# Reading a minibinder interface with phospholipase C beta-1

A tyrosine flanked by exposed loop backbone marks this site on the PI-PLC Y-box domain of mouse 1-phosphatidylinositol 4,5-bisphosphate phosphodiesterase beta-1. All structures and binding outcomes here are computed predictions, not measurements.

Target: MSNLVNYIQPVKFESFEISKKRNKSFEMSSFVETKGLEQLTKSPVEFVEYNKMQLSRIYPKGTRVDSSNYMPQLFWNAGCQMVALNFQTVDLAMQINMGMYEYNGKSGYRLKPEFMR

Starting 68-residue minibinder: ESALERAERARARLARRYPNGRIFMFLFPEEDDGVNIVTVVWRVEVVEDGEETPYHFVFVFEDDDDDQ

The binder's first strand hydrogen-bonds to the backbone on either side of that tyrosine, target Tyr7. Its second and third strands lie against target Lys52, Met53, Gln81 and Met82. Each mutant is compared with the parent sequence, the best design so far. Residues belong to the binder unless marked as the target's.

## p.Arg17Asn and p.Pro54Glu

Helical Arg17 has no steady contact, while Pro54 in strand 3 rests on target Lys52. What happens with asparagine and glutamate, respectively?

Prediction: Binding is weaker in the model, and no reliable pose emerges. Losing the proline's packing may matter, but neither replacement is isolated.

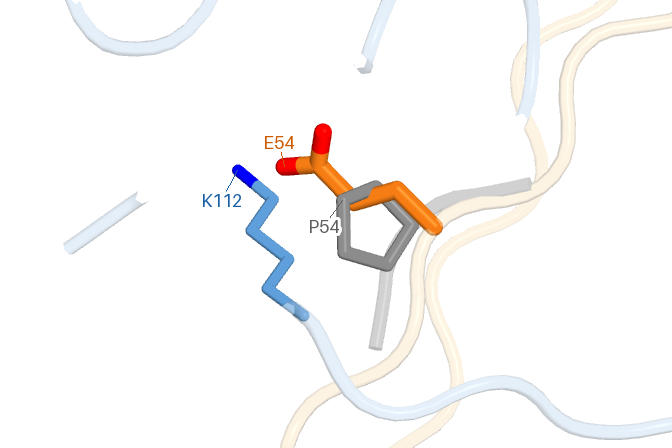
The p.Pro54Glu site near target Lys112, with the old side chain gray, the new orange and target residues blue. Dashes in these pictures mark polar contacts in a single prediction; only those that persist from model to model count as bonds in the text.

## p.Glu30Tyr and p.Val58Glu

Glu30 in strand 1 forms a salt bridge with target Arg57, and Val58 in strand 3 contacts target Gln81. How do tyrosine and glutamate compare?

Prediction: The mutant is inferior by the score, and its placement is uncertain. Either the missing charge pair or a partly buried carboxylate could be responsible.

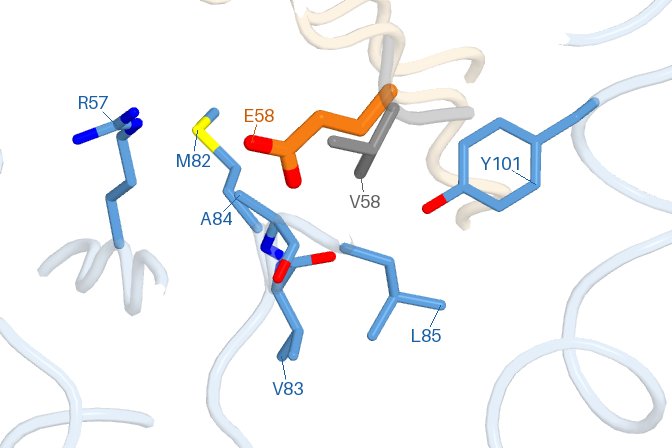
The p.Val58Glu site with target Arg57, Met82 and Tyr101.

## p.Phe26Thr

Phe26 in strand 1 nestles among target Asn6, Ile8, Ser25, Phe26 and Leu55. What does threonine do here?

Prediction: Modelled binding weakens, with no dependable pose. Threonine is probably too small and polar to fill the ring's place.

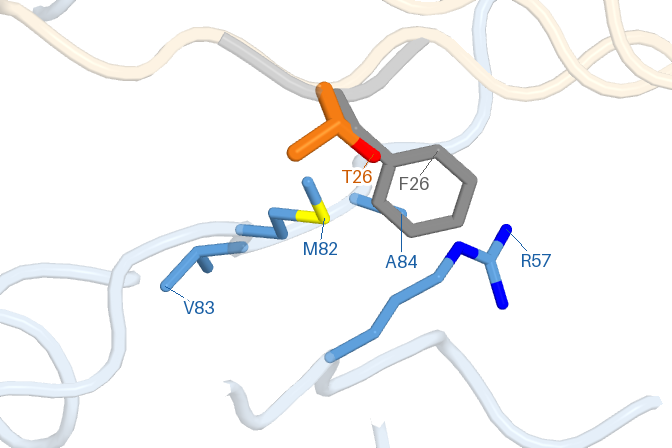
The p.Phe26Thr site with target Arg57, Met82 and Val83.

## p.Arg13Tyr and p.Arg43Met

Helical Arg13 lacks a steady partner, while Arg43 in strand 2 lies against target Met53 and hydrogen-bonds to its backbone. What follows from tyrosine and methionine?

Prediction: By the score this pair is inferior, and the complex is unresolved. Methionine's side chain cannot donate that hydrogen bond, a plausible but unisolated cause.

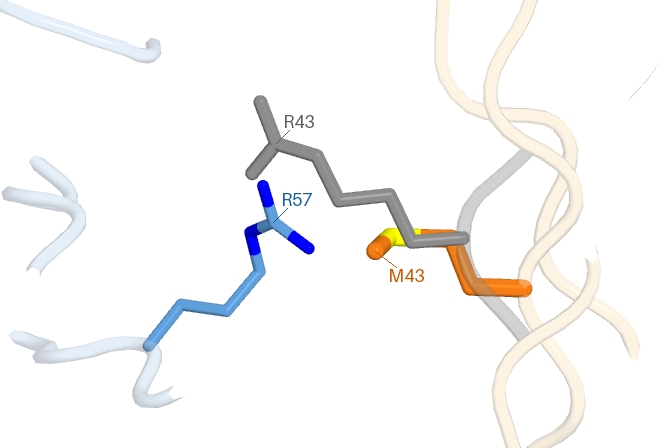
The p.Arg43Met site with target Arg57.

## p.Leu27Val and p.Phe59Arg

Leu27 in strand 1 contacts target Val5 and Tyr7 and pairs with the backbone of target Asn6 and Ile8. Phe59 in strand 3 has no steady partner. How do valine and arginine fare?

Prediction: Computed binding is far stronger, and this becomes the parent sequence. Val27 retains leucine's contacts, Arg59 grazes target Leu111 and Lys112, and a shift brings Val41 onto target Gln81. Valine's preference for strands may steady the pairing, though either replacement could contribute.

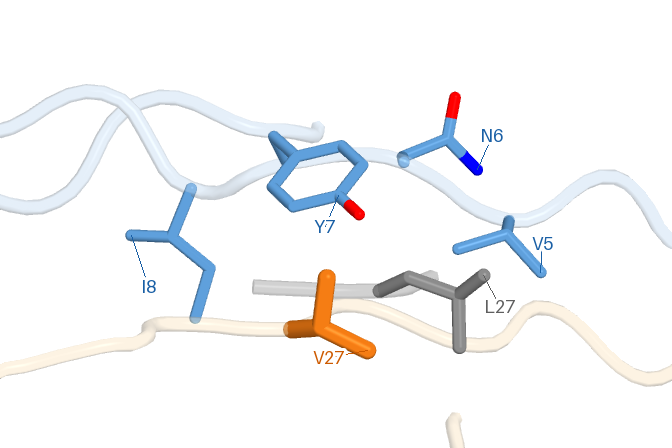
The p.Leu27Val site along target Val5 through Ile8.

## p.Met25Tyr

Met25 in strand 1 touches target Val5 and pairs with the backbone of target Asn6. What changes with tyrosine?

Prediction: The score is about level, so methionine stays. Tyr25 only brushes target Asn6. In the shifted pose, gains such as Asp32 meeting target Phe87 may offset losses such as Phe26 leaving target Leu55.

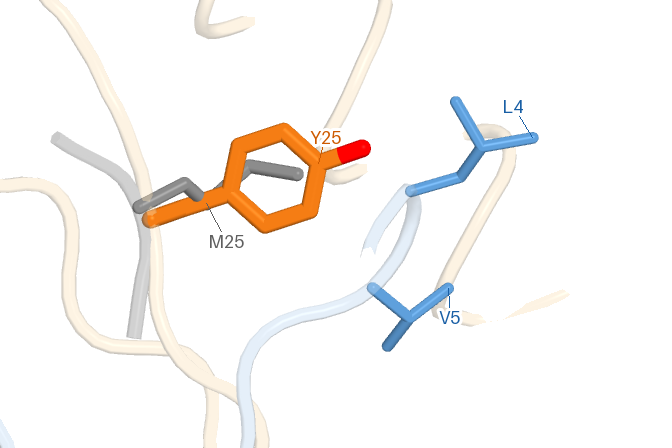
The p.Met25Tyr site with target Leu4 and Val5.

## p.Ile23Asn and p.Val41Glu

Ile23 in strand 1 skims target Asn3, and Val41 in strand 2 sits against target Gln81 and Met82. What if they become asparagine and glutamate?

Prediction: This mutant is far inferior by the score and cannot be placed reliably. Burying charge beside a methionine is probably costly, although losing isoleucine could also unsettle strand 1.

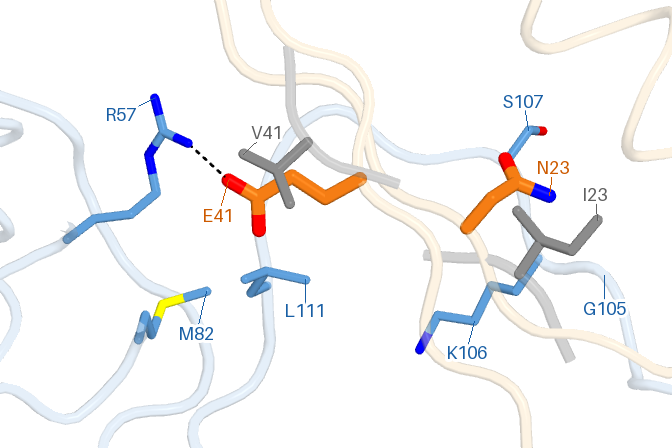
The p.Val41Glu and p.Ile23Asn sites with target Arg57, Met82, Lys106 and Leu111.

## p.Val27Ile

Val27 lies along target Val5 through Ile8. Does isoleucine's extra carbon matter?

Prediction: Expected binding is essentially unchanged, and valine remains. Ile27 keeps the same packing and backbone bonds, while the helix gains contacts with target Tyr101, Glu114 and Met116. Both beta-branched residues seem to suit this strand.

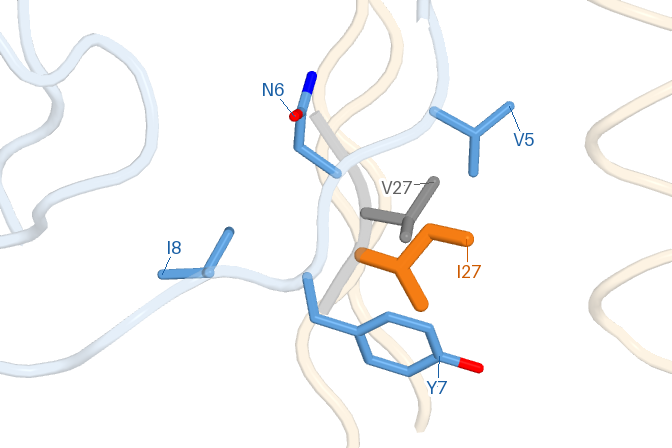
The p.Val27Ile site along target Val5 through Ile8.

## p.Arg13Trp

Arg13 has no lasting hold on the target. What does tryptophan do in its place?

Prediction: The two score alike, so arginine is kept. Trp13 meets target Lys112 and Phe115 as the pose moves, but these added contacts bring no evident advantage.

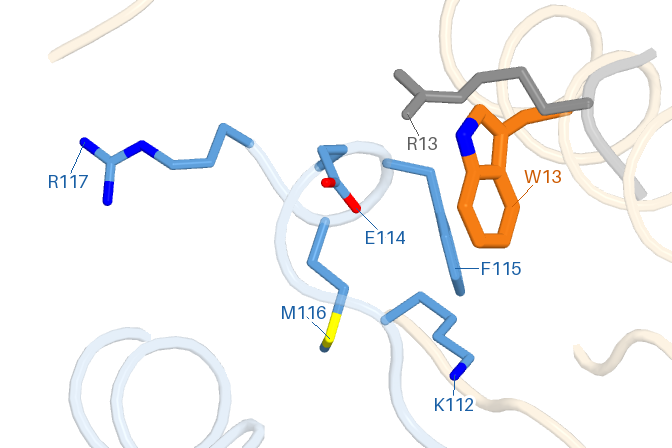
The p.Arg13Trp site with target Lys112 and Phe115.

## p.Glu45Trp and p.Val58Thr

Glu45 in strand 2 has no steady contact, while Val58 touches target Gln81 and pairs with the backbone of target Leu111. How do tryptophan and threonine compare?

Prediction: Far superior by the score, this mutant becomes the parent sequence. Trp45 covers target Met53, and Thr58 hydrogen-bonds to the backbone of target Gln81 while pairing with that of target Tyr101. Arg43 switches its hydrogen bond from the backbone of target Met53 to that of target Asn51. Aromatic packing on methionine and a satisfied hydroxyl may both help.

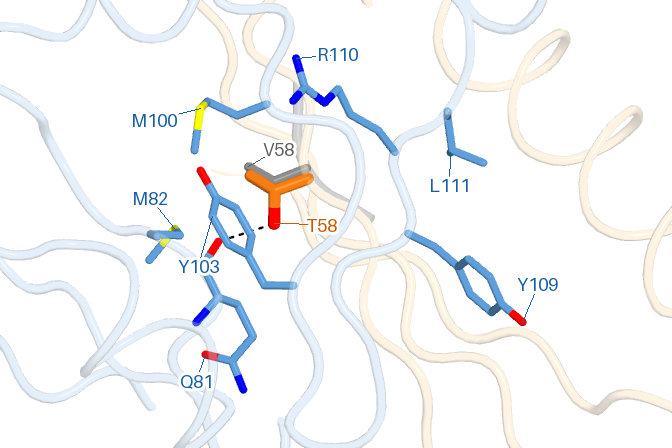
The p.Val58Thr site with target Gln81, Met82 and Leu111.

## p.Ala10Ile and p.Asp32Ile

Helical Ala10 contacts target Phe115, while Asp32 in strand 1 has no regular partner. What happens with isoleucine at both?

Prediction: Modelled binding holds steady, and neither is retained. Ile32 reaches target Phe87 while Ile10 loses contact, possibly an even trade.

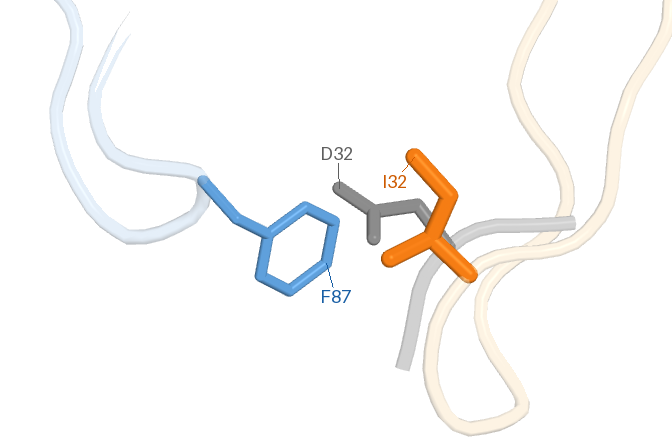
The p.Asp32Ile site with target Phe87.

## p.Arg13Phe

Arg13 now leans on target Phe115 and hydrogen-bonds to its backbone. How does phenylalanine fare?

Prediction: By the score little changes, and the parent sequence stands. Phe13 finds no steady partner, but Arg17 forms a salt bridge with target Glu102, which may compensate.

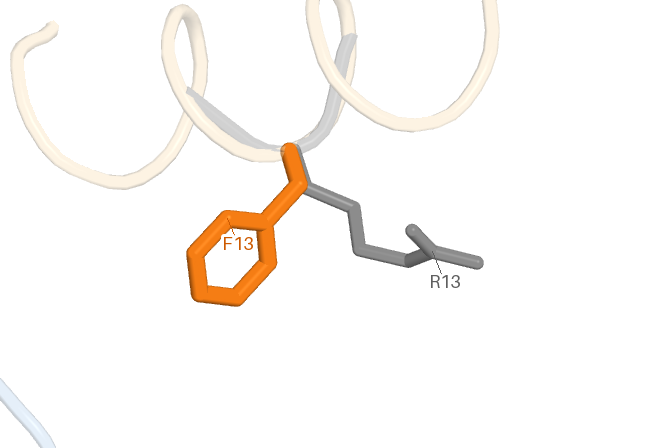
The p.Arg13Phe site, with no target residue close enough to draw.

## p.Glu8Phe

Helical Glu8 makes no consistent target contact. What does phenylalanine do here?

Prediction: Computed binding is slightly stronger, and the replacement joins the parent sequence. Phe8 settles on target Val5 in an adjusted pose, probably extending the nonpolar patch beside Val27.

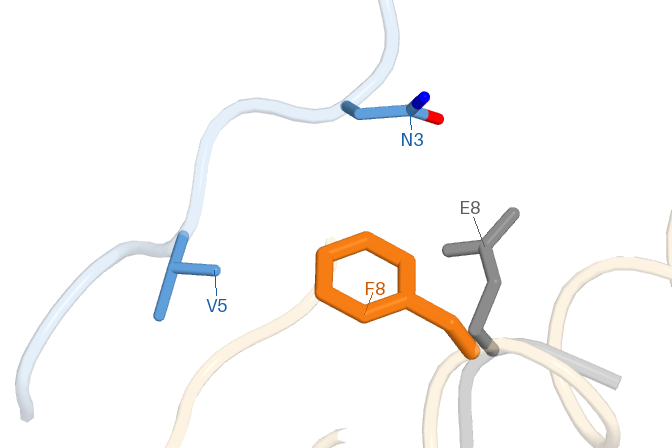
The p.Glu8Phe site with target Asn3 and Val5.

## p.Phe28Leu and p.Thr53Val

Phe28 in strand 1 contacts target Ile8, Pro10 and Met28, while Thr53 in strand 3 has no steady partner. What follows from leucine and valine?

Prediction: The mutant roughly ties by the score and is set aside. Leu28 loses only target Pro10, and Val53 reaches target Arg117. Leucine apparently preserves enough nonpolar packing.

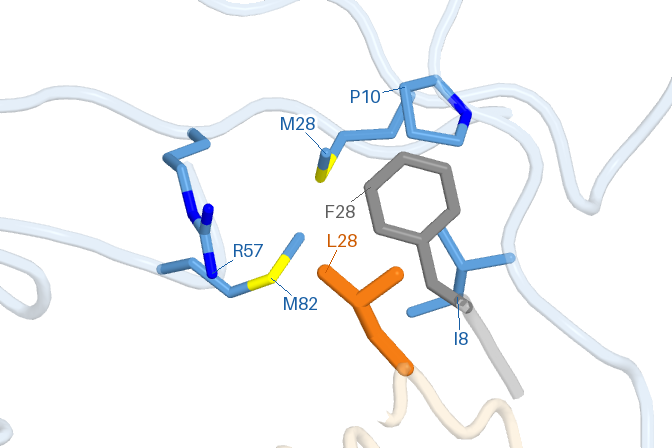
The p.Phe28Leu site with target Ile8, Pro10 and Met28.

## p.Arg17Glu and p.Trp42Phe

Neither helical Arg17 nor Trp42 in strand 2 steadily engages the target. What if they become glutamate and phenylalanine?

Prediction: Expected binding is comparable, so neither carries forward. Glu17 skims target Gly105 through Ser107, and Phe42 stays out of contact. New hydrogen bonds from Tyr18 to that loop may balance Glu30 losing its salt bridge and Phe28 leaving target Met28.

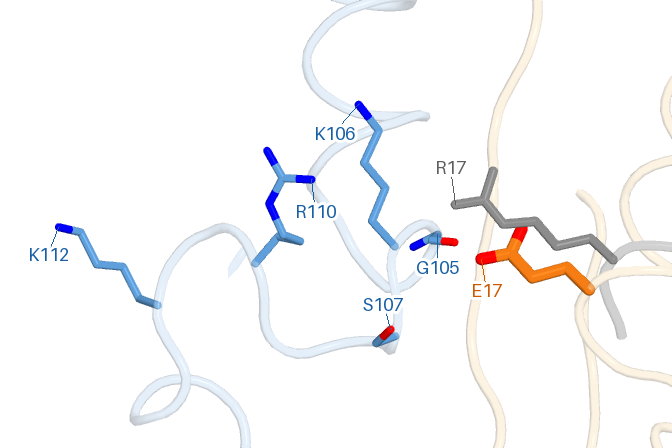
The p.Arg17Glu site with target Gly105, Lys106 and Ser107.

## p.Phe28Leu and p.His56Trp

Phe28 touches target Ile8, Pro10 and Met28. His56 in strand 3 lies against target Gln81 and Tyr109, hydrogen-bonding to that glutamine and the backbone of target Asn51. How do leucine and tryptophan compare?

Prediction: The pair is inferior by the score. Leu28 keeps the ring's partners, but Trp56 loses the hydrogen bond to target Gln81, and Arg43 parts from target Asn51, Lys52 and Met53. The bulky indole may push the sheet out of position.

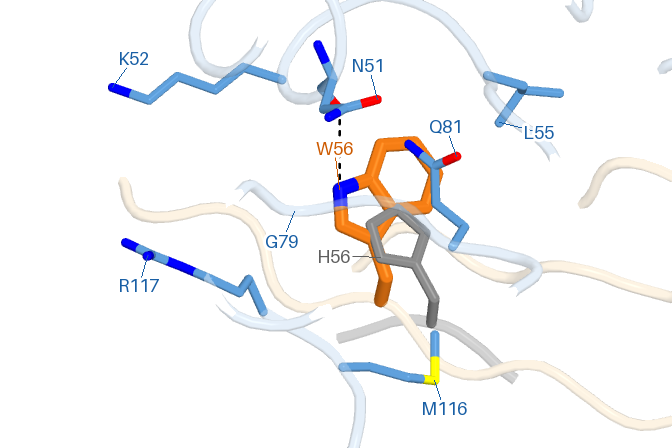
The p.His56Trp site with target Asn51, Leu55, Gln81 and Met116.

## p.Phe28Leu

What if Phe28, against target Ile8, Pro10 and Met28, becomes leucine alone?

Prediction: Modelled binding is about the same, and phenylalanine stays. Leu28 still covers target Ile8 and Met28, which points to Trp56 as the previous mutant's likely liability.

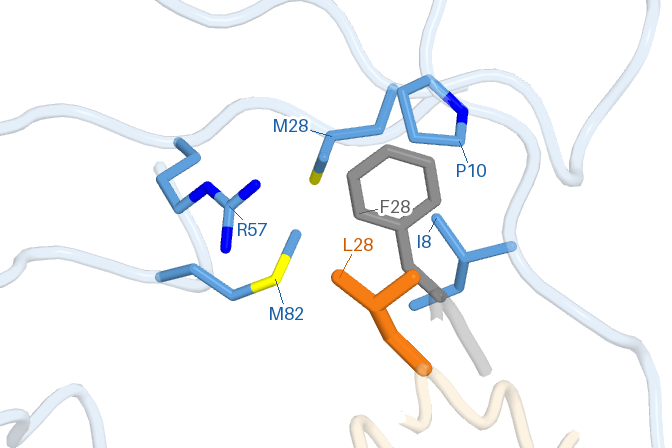
The lone p.Phe28Leu replacement with target Ile8, Pro10 and Met28.

## p.Ala10Val

Ala10 has no steady contact in this parent sequence. What does valine change?

Prediction: The score hardly moves, leaving alanine in place. Val10 meets target Tyr101 as the pose shifts, perhaps too peripheral a contact to matter.

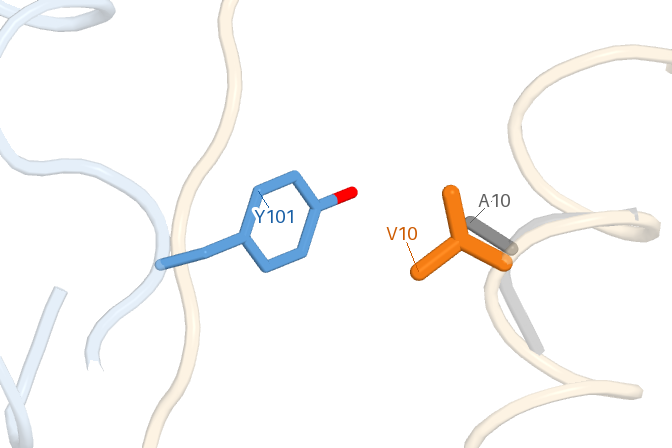
The p.Ala10Val site with target Tyr101.

## p.His56Ser and p.Arg59Met

His56 engages target Asn51, Gln81 and Tyr109, while Arg59 grazes target Met100. What happens with serine and methionine?

Prediction: Computed binding is far weaker. Ser56 scarcely reaches target Gln81, Met59 rests on target Arg110, and Arg43 slips off target Met53. Serine is probably too short to replace histidine's bonds, though methionine may share responsibility.

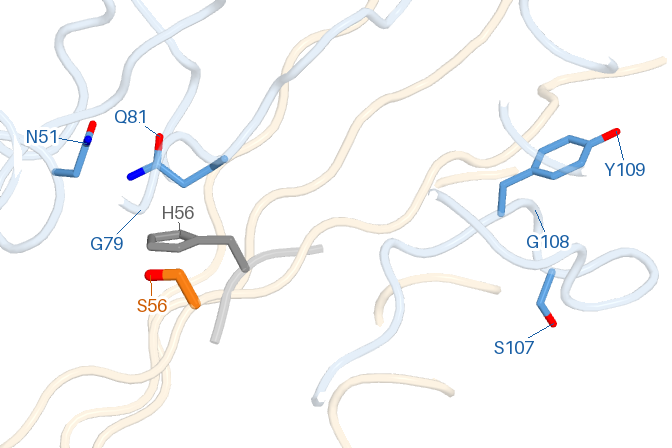
The p.His56Ser site with target Asn51, Gln81 and Tyr109.

## What the predictions favor

The best design, far superior to the start by the score, carries p.Glu8Phe, p.Leu27Val, p.Glu45Trp, p.Val58Thr and p.Phe59Arg. Its interface is confidently predicted.

Final sequence: ESALERAFRARARLARRYPNGRIFMFVFPEEDDGVNIVTVVWRVWVVEDGEETPYHFTRVFEDDDDDQ

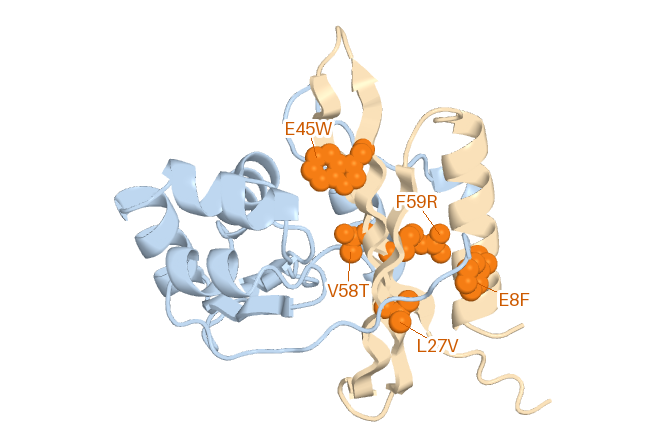
The final complex, with the target pale blue, the binder pale orange and side chains that differ from the start as orange spheres.

The predictions favor a first strand paired with the backbone of target Asn6 and Ile8. It carries a large nonpolar ring at position 26, valine or isoleucine at 27 against target Val5 and Tyr7, and phenylalanine or leucine at 28.

Across the sheet, they favor nonpolar Val41 on target Met82, Arg43 donating hydrogen bonds to backbone around target Asn51, and aromatic Trp45 on target Met53. Target Gln81 is best served by the hydrogen bonds of His56 and Thr58. These preferences rest largely on paired replacements, so individual credit is uncertain. On the helix, Phe8 adds a little, while other new contacts leave predicted binding unchanged.

The predictions argue against shrinking Phe26 to threonine and, less directly, against acidic residues at packed positions 41, 54 and 58, removing Arg43's hydrogen-bond donors, or making His56 much larger or smaller.